A binder for this site on a bacterial integron gene cassette protein has to deal with a mixed surface: a set of strands and short loops where exposed leucines lie among arginine, lysine and glutamate side chains. Covering the leucines also takes water away from nearby charges and backbone groups, which then need new partners. The binder here is a nanobody. All structures are modeled, so every effect on binding is a prediction, not a measurement.

Target sequence: MSSHLALIERSNGKDLKRVEVQLTFTESSPGRHHWRGEFLSPSAAGILPNERLSLTLATGEKGTIRVRETHFNSRTPDATLIHFTGMGPLA

Starting nanobody: EVQLVESGGGLVQPGRSLTLSCAASGSIDDEEIYGWYRQAPGKQRELVAAIVDSLIEYADSVKGRFTISRDNAKNSIYLQMNSLRPEDTALYYCARMELDPGGRFYWGQGTQVTVSS

The predicted pose of the binder on its target:
Amino acid sequence: MSSHLALIERSNGKDLKRVEVQLTFTESSPGRHHWRGEFLSPSAAGILPNERLSLTLATGEKGTIRVRETHFNSRTPDATLIHFTGMGPLA
Amino acid sequence: EVQLVESGGGLVQPGRSLTLSCAASGSIDDEEIYGWYRQAPGKQRELVAAIVDSLIEYADSVKGRFTISRDNAKNSIYLQMNSLRPEDTALYYCARMELDPGGRFYWGQGTQVTVSS
Repeated sequence: MSSHLALIERSNGKDLKRVEVQLTFTESSPGRHHWRGEFLSPSAAGILPNERLSLTLATGEKGTIRVRETHFNSRTPDATLIHFTGMGPLA
Repeated sequence: EVQLVESGGGLVQPGRSLTLSCAASGSIDDEEIYGWYRQAPGKQRELVAAIVDSLIEYADSVKGRFTISRDNAKNSIYLQMNSLRPEDTALYYCARMELDPGGRFYWGQGTQVTVSS
């Protein structure tokens, strides 16, 4: 798991976020990359499970992510933890 | 439009330090990602360090040796490079990642850093 700065976007450009994401990479076969990660989102952004989002890393690499789980903690109500999987390559 | 101009490069001996500066022609926005990137001969450009708001990322090869900082009053981004090594020899670029969908980059012209063995 490695920390990266990233821009996370919805398809319509709303809720543009500059976040720190934690990424995990595995390669199951040549040319087939598996990656997943997590980031903290403002709870007001309203990111939902199964949502598709665009990710751009500070390296310039881009990918599409699918939200898998969201974890809201009433003790920290301003932030929601988002778990996601990568859809296709991160390049 | 914002232009980025790098300076502070030069020829130095291994183990020495340099500070790179990146002057922006307009205001620096805390919510935009700014970074230092480098390209050695025959290699692809790579991230060295990036900053947005209070968050910072370093490439593994430079952690503990390089420090990125931002001074909004001077419209500048800095890279303090300590304990320089020959493998740090590269053309160093300052860049800003746009908030535009797709994350487009605006690049400076670059400043050469050469660490002689």

Numbering runs sequentially along each chain, without an antibody scheme, and residues belong to the nanobody unless marked as the target's. At the start, CDR1 and CDR2 meet target L5 and R18, framework residues Y37 and L47 hold target A58, and CDR3 reaches across target L7, T56 and G60. Each candidate is compared with the parent sequence, the best design up to that point.

V52I/I56Y/L99K/P101Y is predicted to be tolerated, with no gain, so the parent sequence stays. In CDR2, I52 lies against target L5 and R18 just as valine does, while Y56 remains peripheral. In CDR3, K99 gives up most of leucine's contact with target R18, and Y101 finds no steady partner.

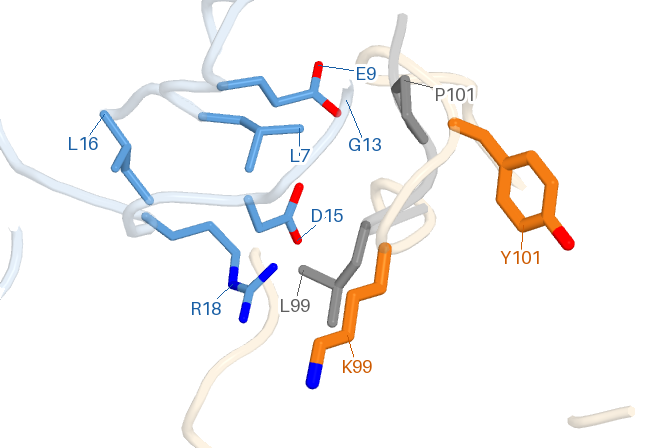
L99K and P101Y near target E9, L16 and R18, with old side chains gray, new ones orange and target residues blue. Here and below, any dashes link polar atoms that lie close in one sampled model; the text counts only contacts that most of the models share.

With M97W/G103H, predicted affinity falls sharply. The parent's M97 rests on target L7, T56 and A58, and G103 skims the same patch. The candidate cannot be placed reliably on the target; two bulky rings may be more than this part of CDR3 can accommodate.

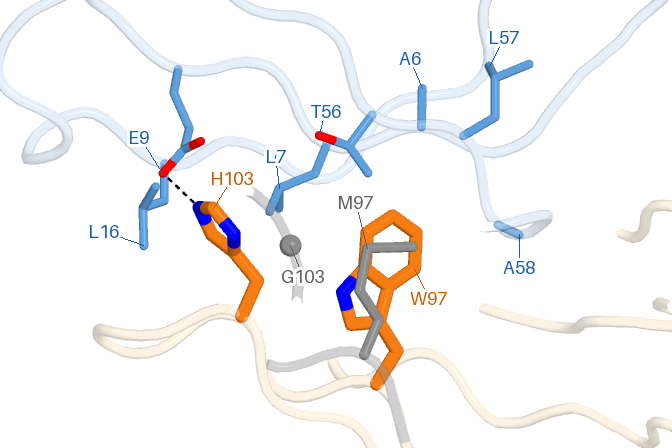
M97W and G103H beside target L7, T56 and A58.

E31V/L99E leaves predicted affinity about level and is not kept. V31 in CDR1 retains the backbone hydrogen bond to target R18 but loses the salt bridge. E99 and the unmutated E32 now both pair with that arginine, which plausibly makes up the loss.

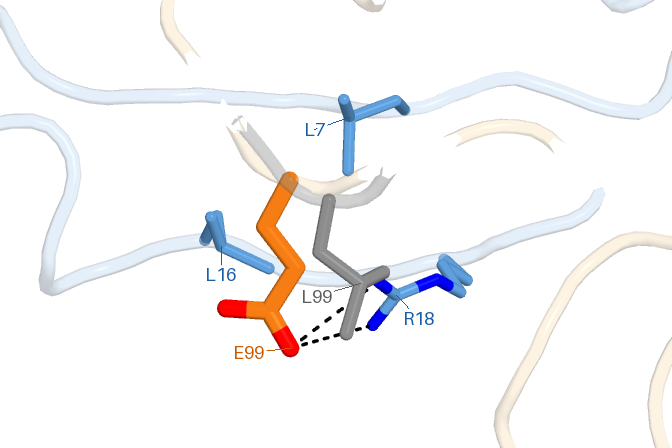
L99E with target L7, L16 and R18.

The candidate L55S/L99W/D100Y/P101Y is predicted to weaken binding. Serine at CDR2 position 55 gives up leucine's packing against target L5, and W99 moves from target R18 to L16. The two tyrosines only graze the surface, so the added rings apparently fail to repay the lost contacts.

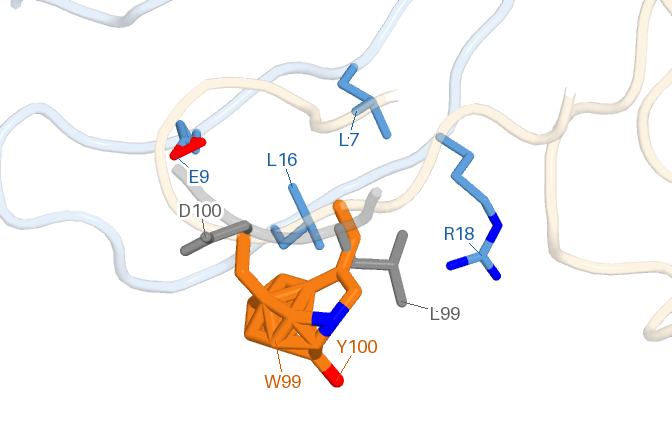
L99W and D100Y near target E9, L16 and R18.

V52S/M97L/E98Q/G103A is predicted to be advantageous and becomes the parent sequence. S52 trades valine's contact with target L5 for a hydrogen bond to target R18. L97 keeps target L7 and T56 covered, while A103 settles onto the same pair and makes a backbone hydrogen bond to target K62. Q98 stays marginal, and both I33 and L55 broaden their contacts. A polar partner for the arginine and closer packing around target L7 are likely contributors, though their shares cannot be separated.

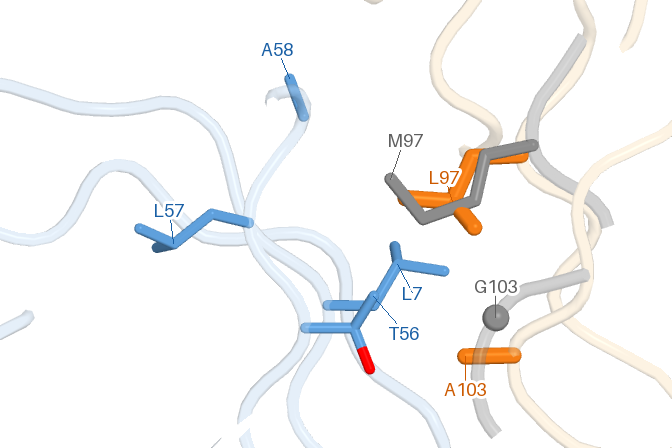
M97L and G103A at target L7, T56 and A58.

S52T/D53E/L55H/F105I is predicted to be severely damaging. It alters the serine bonded to target R18, the leucine spanning target L5, R18 and E20, and the CDR3 phenylalanine lying on target G60. No dependable complex emerges, so the responsible mutation is unknown.

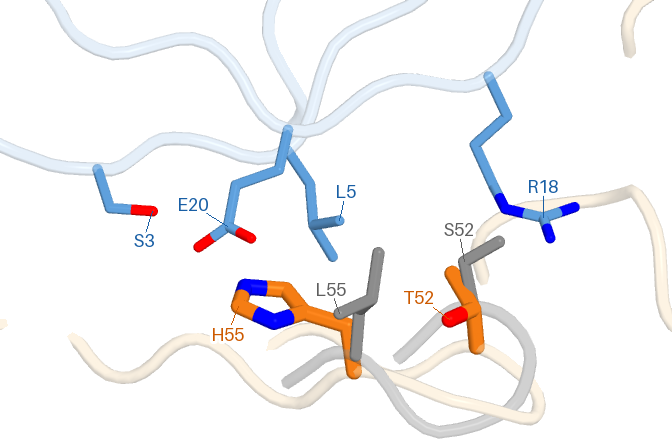
L55H and S52T beside target L5, R18 and E20.

Predicted affinity drops steeply for A50F/E57H/Q98W/L99V. In the parent, E57 of CDR2 hydrogen-bonds to target H4 and the backbone of target L5, while A50 and Q98 make only glancing contact. The candidate's binding mode is unresolved. Loss of the glutamate's bonds and crowding by the new rings are both possible causes.

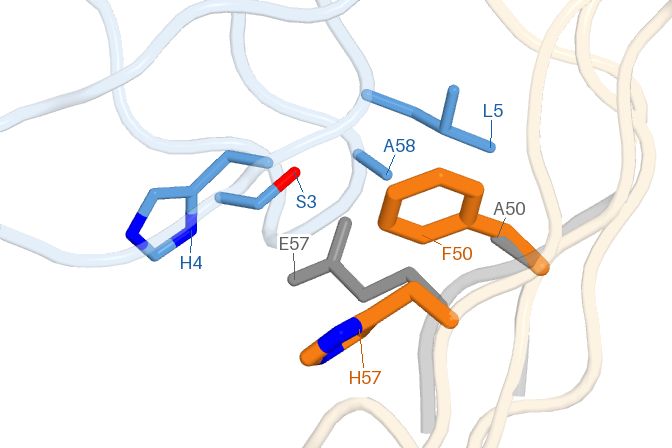
E57H and A50F, laid onto the parent's pose, near target H4, L5 and A58.

The pair I33Y/I51Y is predicted to be very harmful. I33 in CDR1 nestles among target L5, A6, L7 and R18, whereas I51 hardly reaches the target. There is no trustworthy placement to inspect, but a long, polar-tipped tyrosine may fit poorly in the space I33 fills.

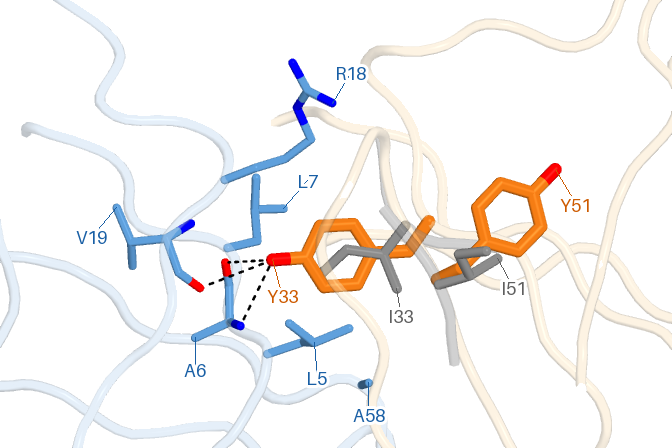
I33Y and I51Y with target L5, A6, L7 and R18.

L99E/F105T is predicted to weaken binding greatly. E99 still touches target L7 and L16 and gains a backbone hydrogen bond to target K62, but brings its negative charge close to target E9. T105 loses the contact with target G60, and A103 lets go of target T56 and K62. Since L99E is tolerated alongside E31V in the starting design, suspicion leans toward the missing ring, although repulsion may add to the cost.

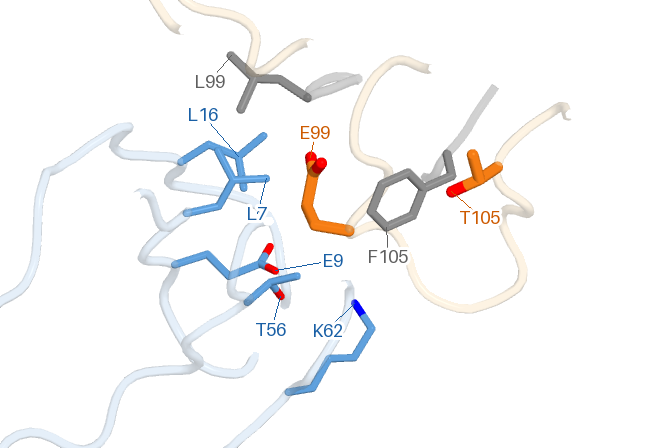
L99E and F105T, with the old binder laid onto the new pose, near target L7, E9 and K62.

D29S/D53G/L99S/A103P is predicted to be harmless but no better, and is not carried forward. S99 maintains contact with target L7 and L16; P103 holds target T56 but loses alanine's other contacts. S29 and G53 contribute little directly. A new backbone hydrogen bond from D30 to target R18 may offset reduced packing on that arginine by S52 and L55.

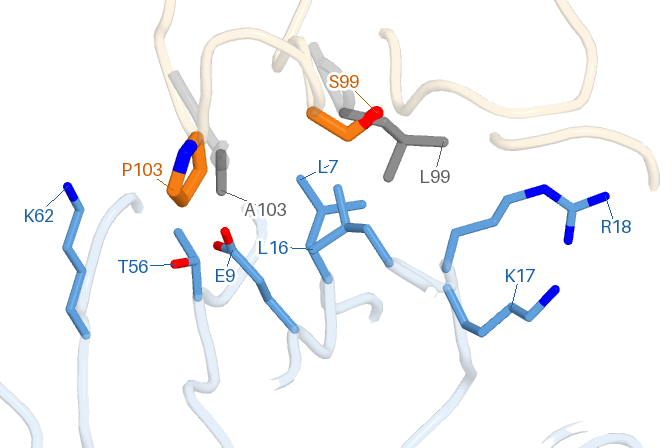
A103P and L99S near target L7, L16 and T56.

For L97V/G102D, predicted affinity falls a long way. The shorter valine scarcely reaches target L7 and no longer packs against target T56. D102 gains a backbone hydrogen bond to target K62 as A103 loses its own. An underfilled patch and a shifted CDR3 backbone could both be involved.

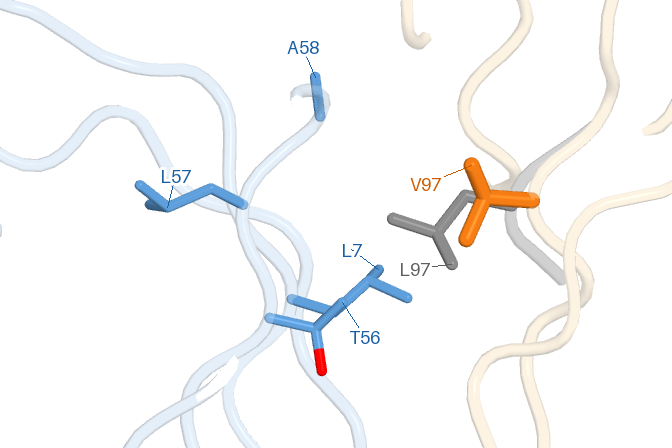
L97V beside target L7 and T56.

S52G/F105N is predicted to be highly damaging. It removes the hydroxyl facing target R18 and replaces the ring over target G60 with a small amide. The complex is too uncertain to show new contacts, but a glycine leaves flat backbone exposed, which probably suits phenylalanine better than asparagine.

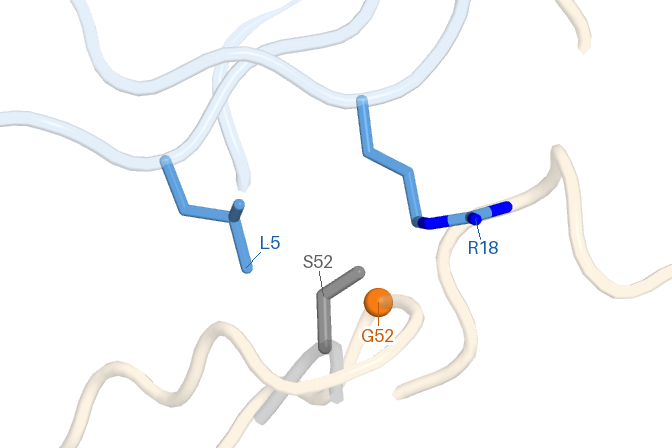
S52G with target L5 and R18.

A large fall in predicted affinity follows L97W/F105S. The parent uses these positions to cover target L7, T56 and G60, and the candidate finds no convincing fit. Both tryptophan at 97 and loss of F105 recur among poorly rated candidates, so either could be responsible.

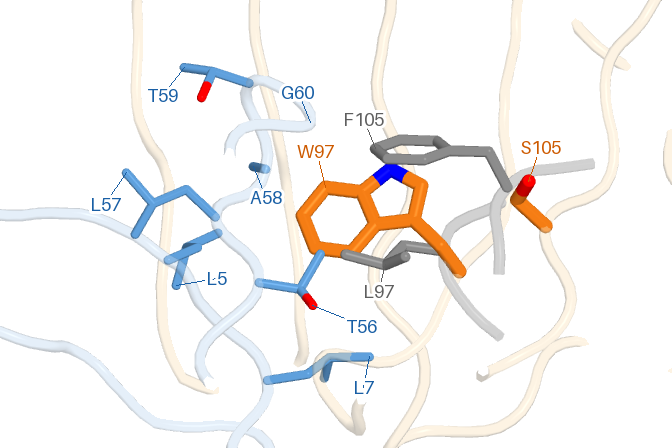
L97W and F105S, laid onto the parent's pose, near target L7, T56 and G60.

S52L/D53S/L55D/L97Y is predicted to be strongly harmful. Its contacts cannot be assigned with confidence. Judging from the parent, L52 lacks a hydroxyl for target R18, D55 would put a charge near target L5 and E20, and Y97 might crowd target L7 and T56.

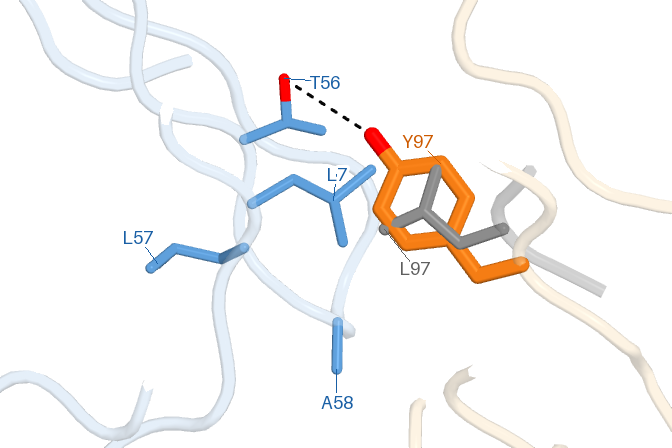
L97Y at target L7, T56 and A58.

With D53G/S54G, predicted affinity rises, and both mutations enter the parent sequence. Position 53 still only brushes target R18, and 54 remains out of steady contact. The gains lie elsewhere, in backbone hydrogen bonds from D30 to target R18 and from G102 to target E9. Glycines may let the CDR2 turn relax and the binder settle, but the local contacts do not explain the result.

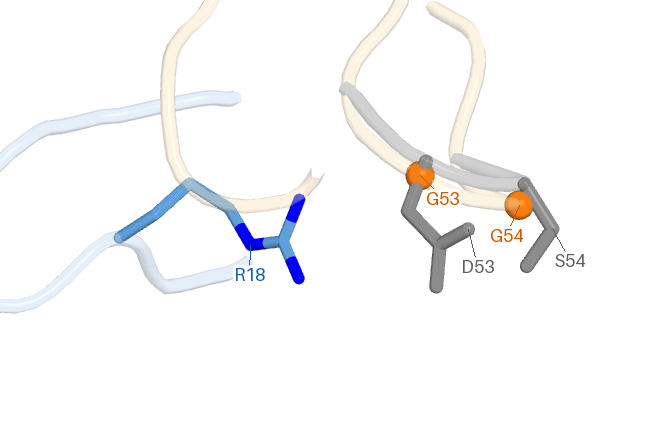
D53G and S54G near target R18.

E31D/Q98E/L99D/P101G is predicted to be harmful. D31 gains a salt bridge to target K17, but D99 leaves target L7 and L16 to sit against target E9 and D15. The bond from G102 to target E9 also disappears. Repulsion between carboxylates and lost nonpolar contact probably outweigh the new ion pair.

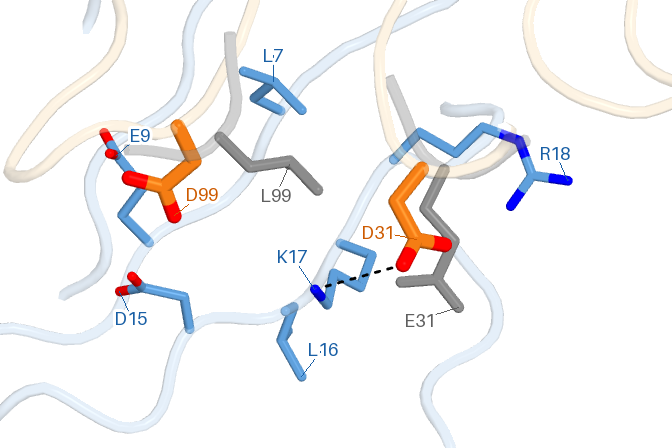
L99D and E31D with target E9, D15 and K17.

S52V/A103G, which restores two starting residues, is predicted to weaken binding substantially. V52 regains contact with target L5 but forfeits serine's hydrogen bonds to target R18. G103 loses both the packing on target L7 and T56 and the bond to target K62. This supports the value of S52 and A103 as a pair, without telling them apart.

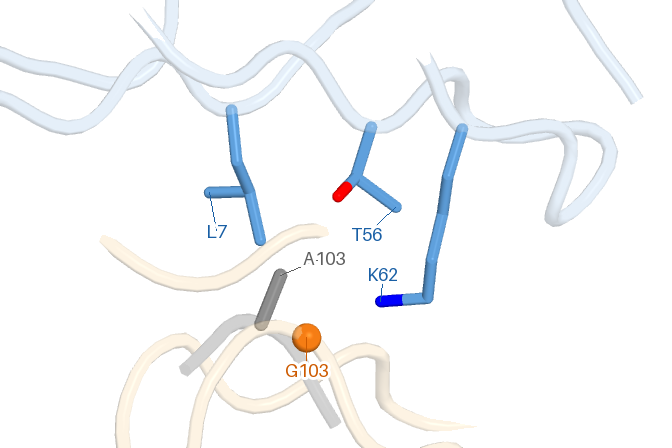
A103G beside target L7, T56 and K62.

E32A/L99F is predicted to be helpful and gives the new parent sequence. Position 32 has no steady target contact before or after. F99 keeps leucine's contacts with target L7 and L16 and extends to target K17, although G102 loses its bond to target E9. The broader ring is the likelier source of the gain, but an indirect effect of E32A remains possible.

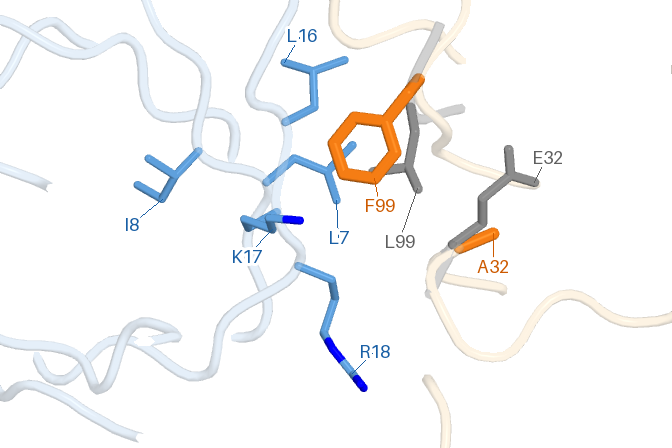
L99F and E32A near target L7, L16 and K17.

That candidate is the best overall. It carries E32A/V52S/D53G/S54G/M97L/E98Q/L99F/G103A, has a confidently modeled interface, and is predicted to bind far better than the starting nanobody.

Final sequence: EVQLVESGGGLVQPGRSLTLSCAASGSIDDEAIYGWYRQAPGKQRELVAAISGGLIEYADSVKGRFTISRDNAKNSIYLQMNSLRPEDTALYYCARLQFDPGARFYWGQGTQVTVSS

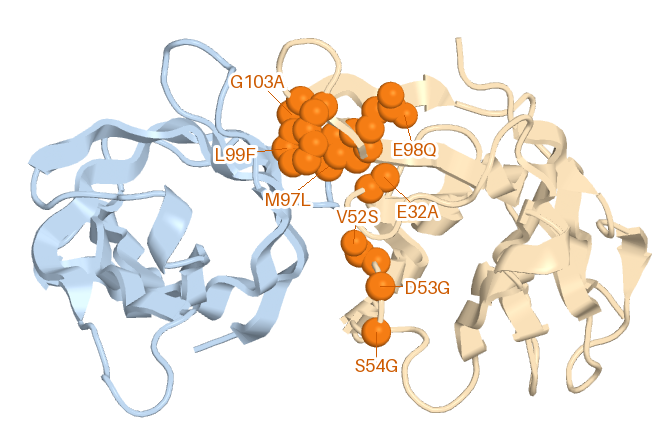
The whole final complex, with the target pale blue, the binder pale orange and side chains that differ from the start as orange spheres.

The predictions favor fitted nonpolar cover for the target's leucines, bordered by hydrogen bonds. I33 and L55 supply aliphatic packing around target L5 and R18, while L97 and a compact A103 cover the patch at target L7 and T56. Phenylalanine is favored at 105, over target G60, and at the more permissive position 99, along target L7, L16 and K17. The polar anchors are S52 with target R18, E57 with target H4 and the L5 backbone, and the CDR3 backbone with target E9 or K62. Glycines at 53 and 54 appear to help indirectly. Y37 and L47 hold the loop at target A58, though no candidate tests them.

Because the mutations come in groups, what to avoid is an inference. The predictions disfavor large rings at 33 and 97, a shortened side chain at 97, and replacement of F105, L55 or E57. They also argue against giving up S52 and A103 together, and against an acidic residue at 99 when it lands beside target E9 or D15 instead of pairing with target R18.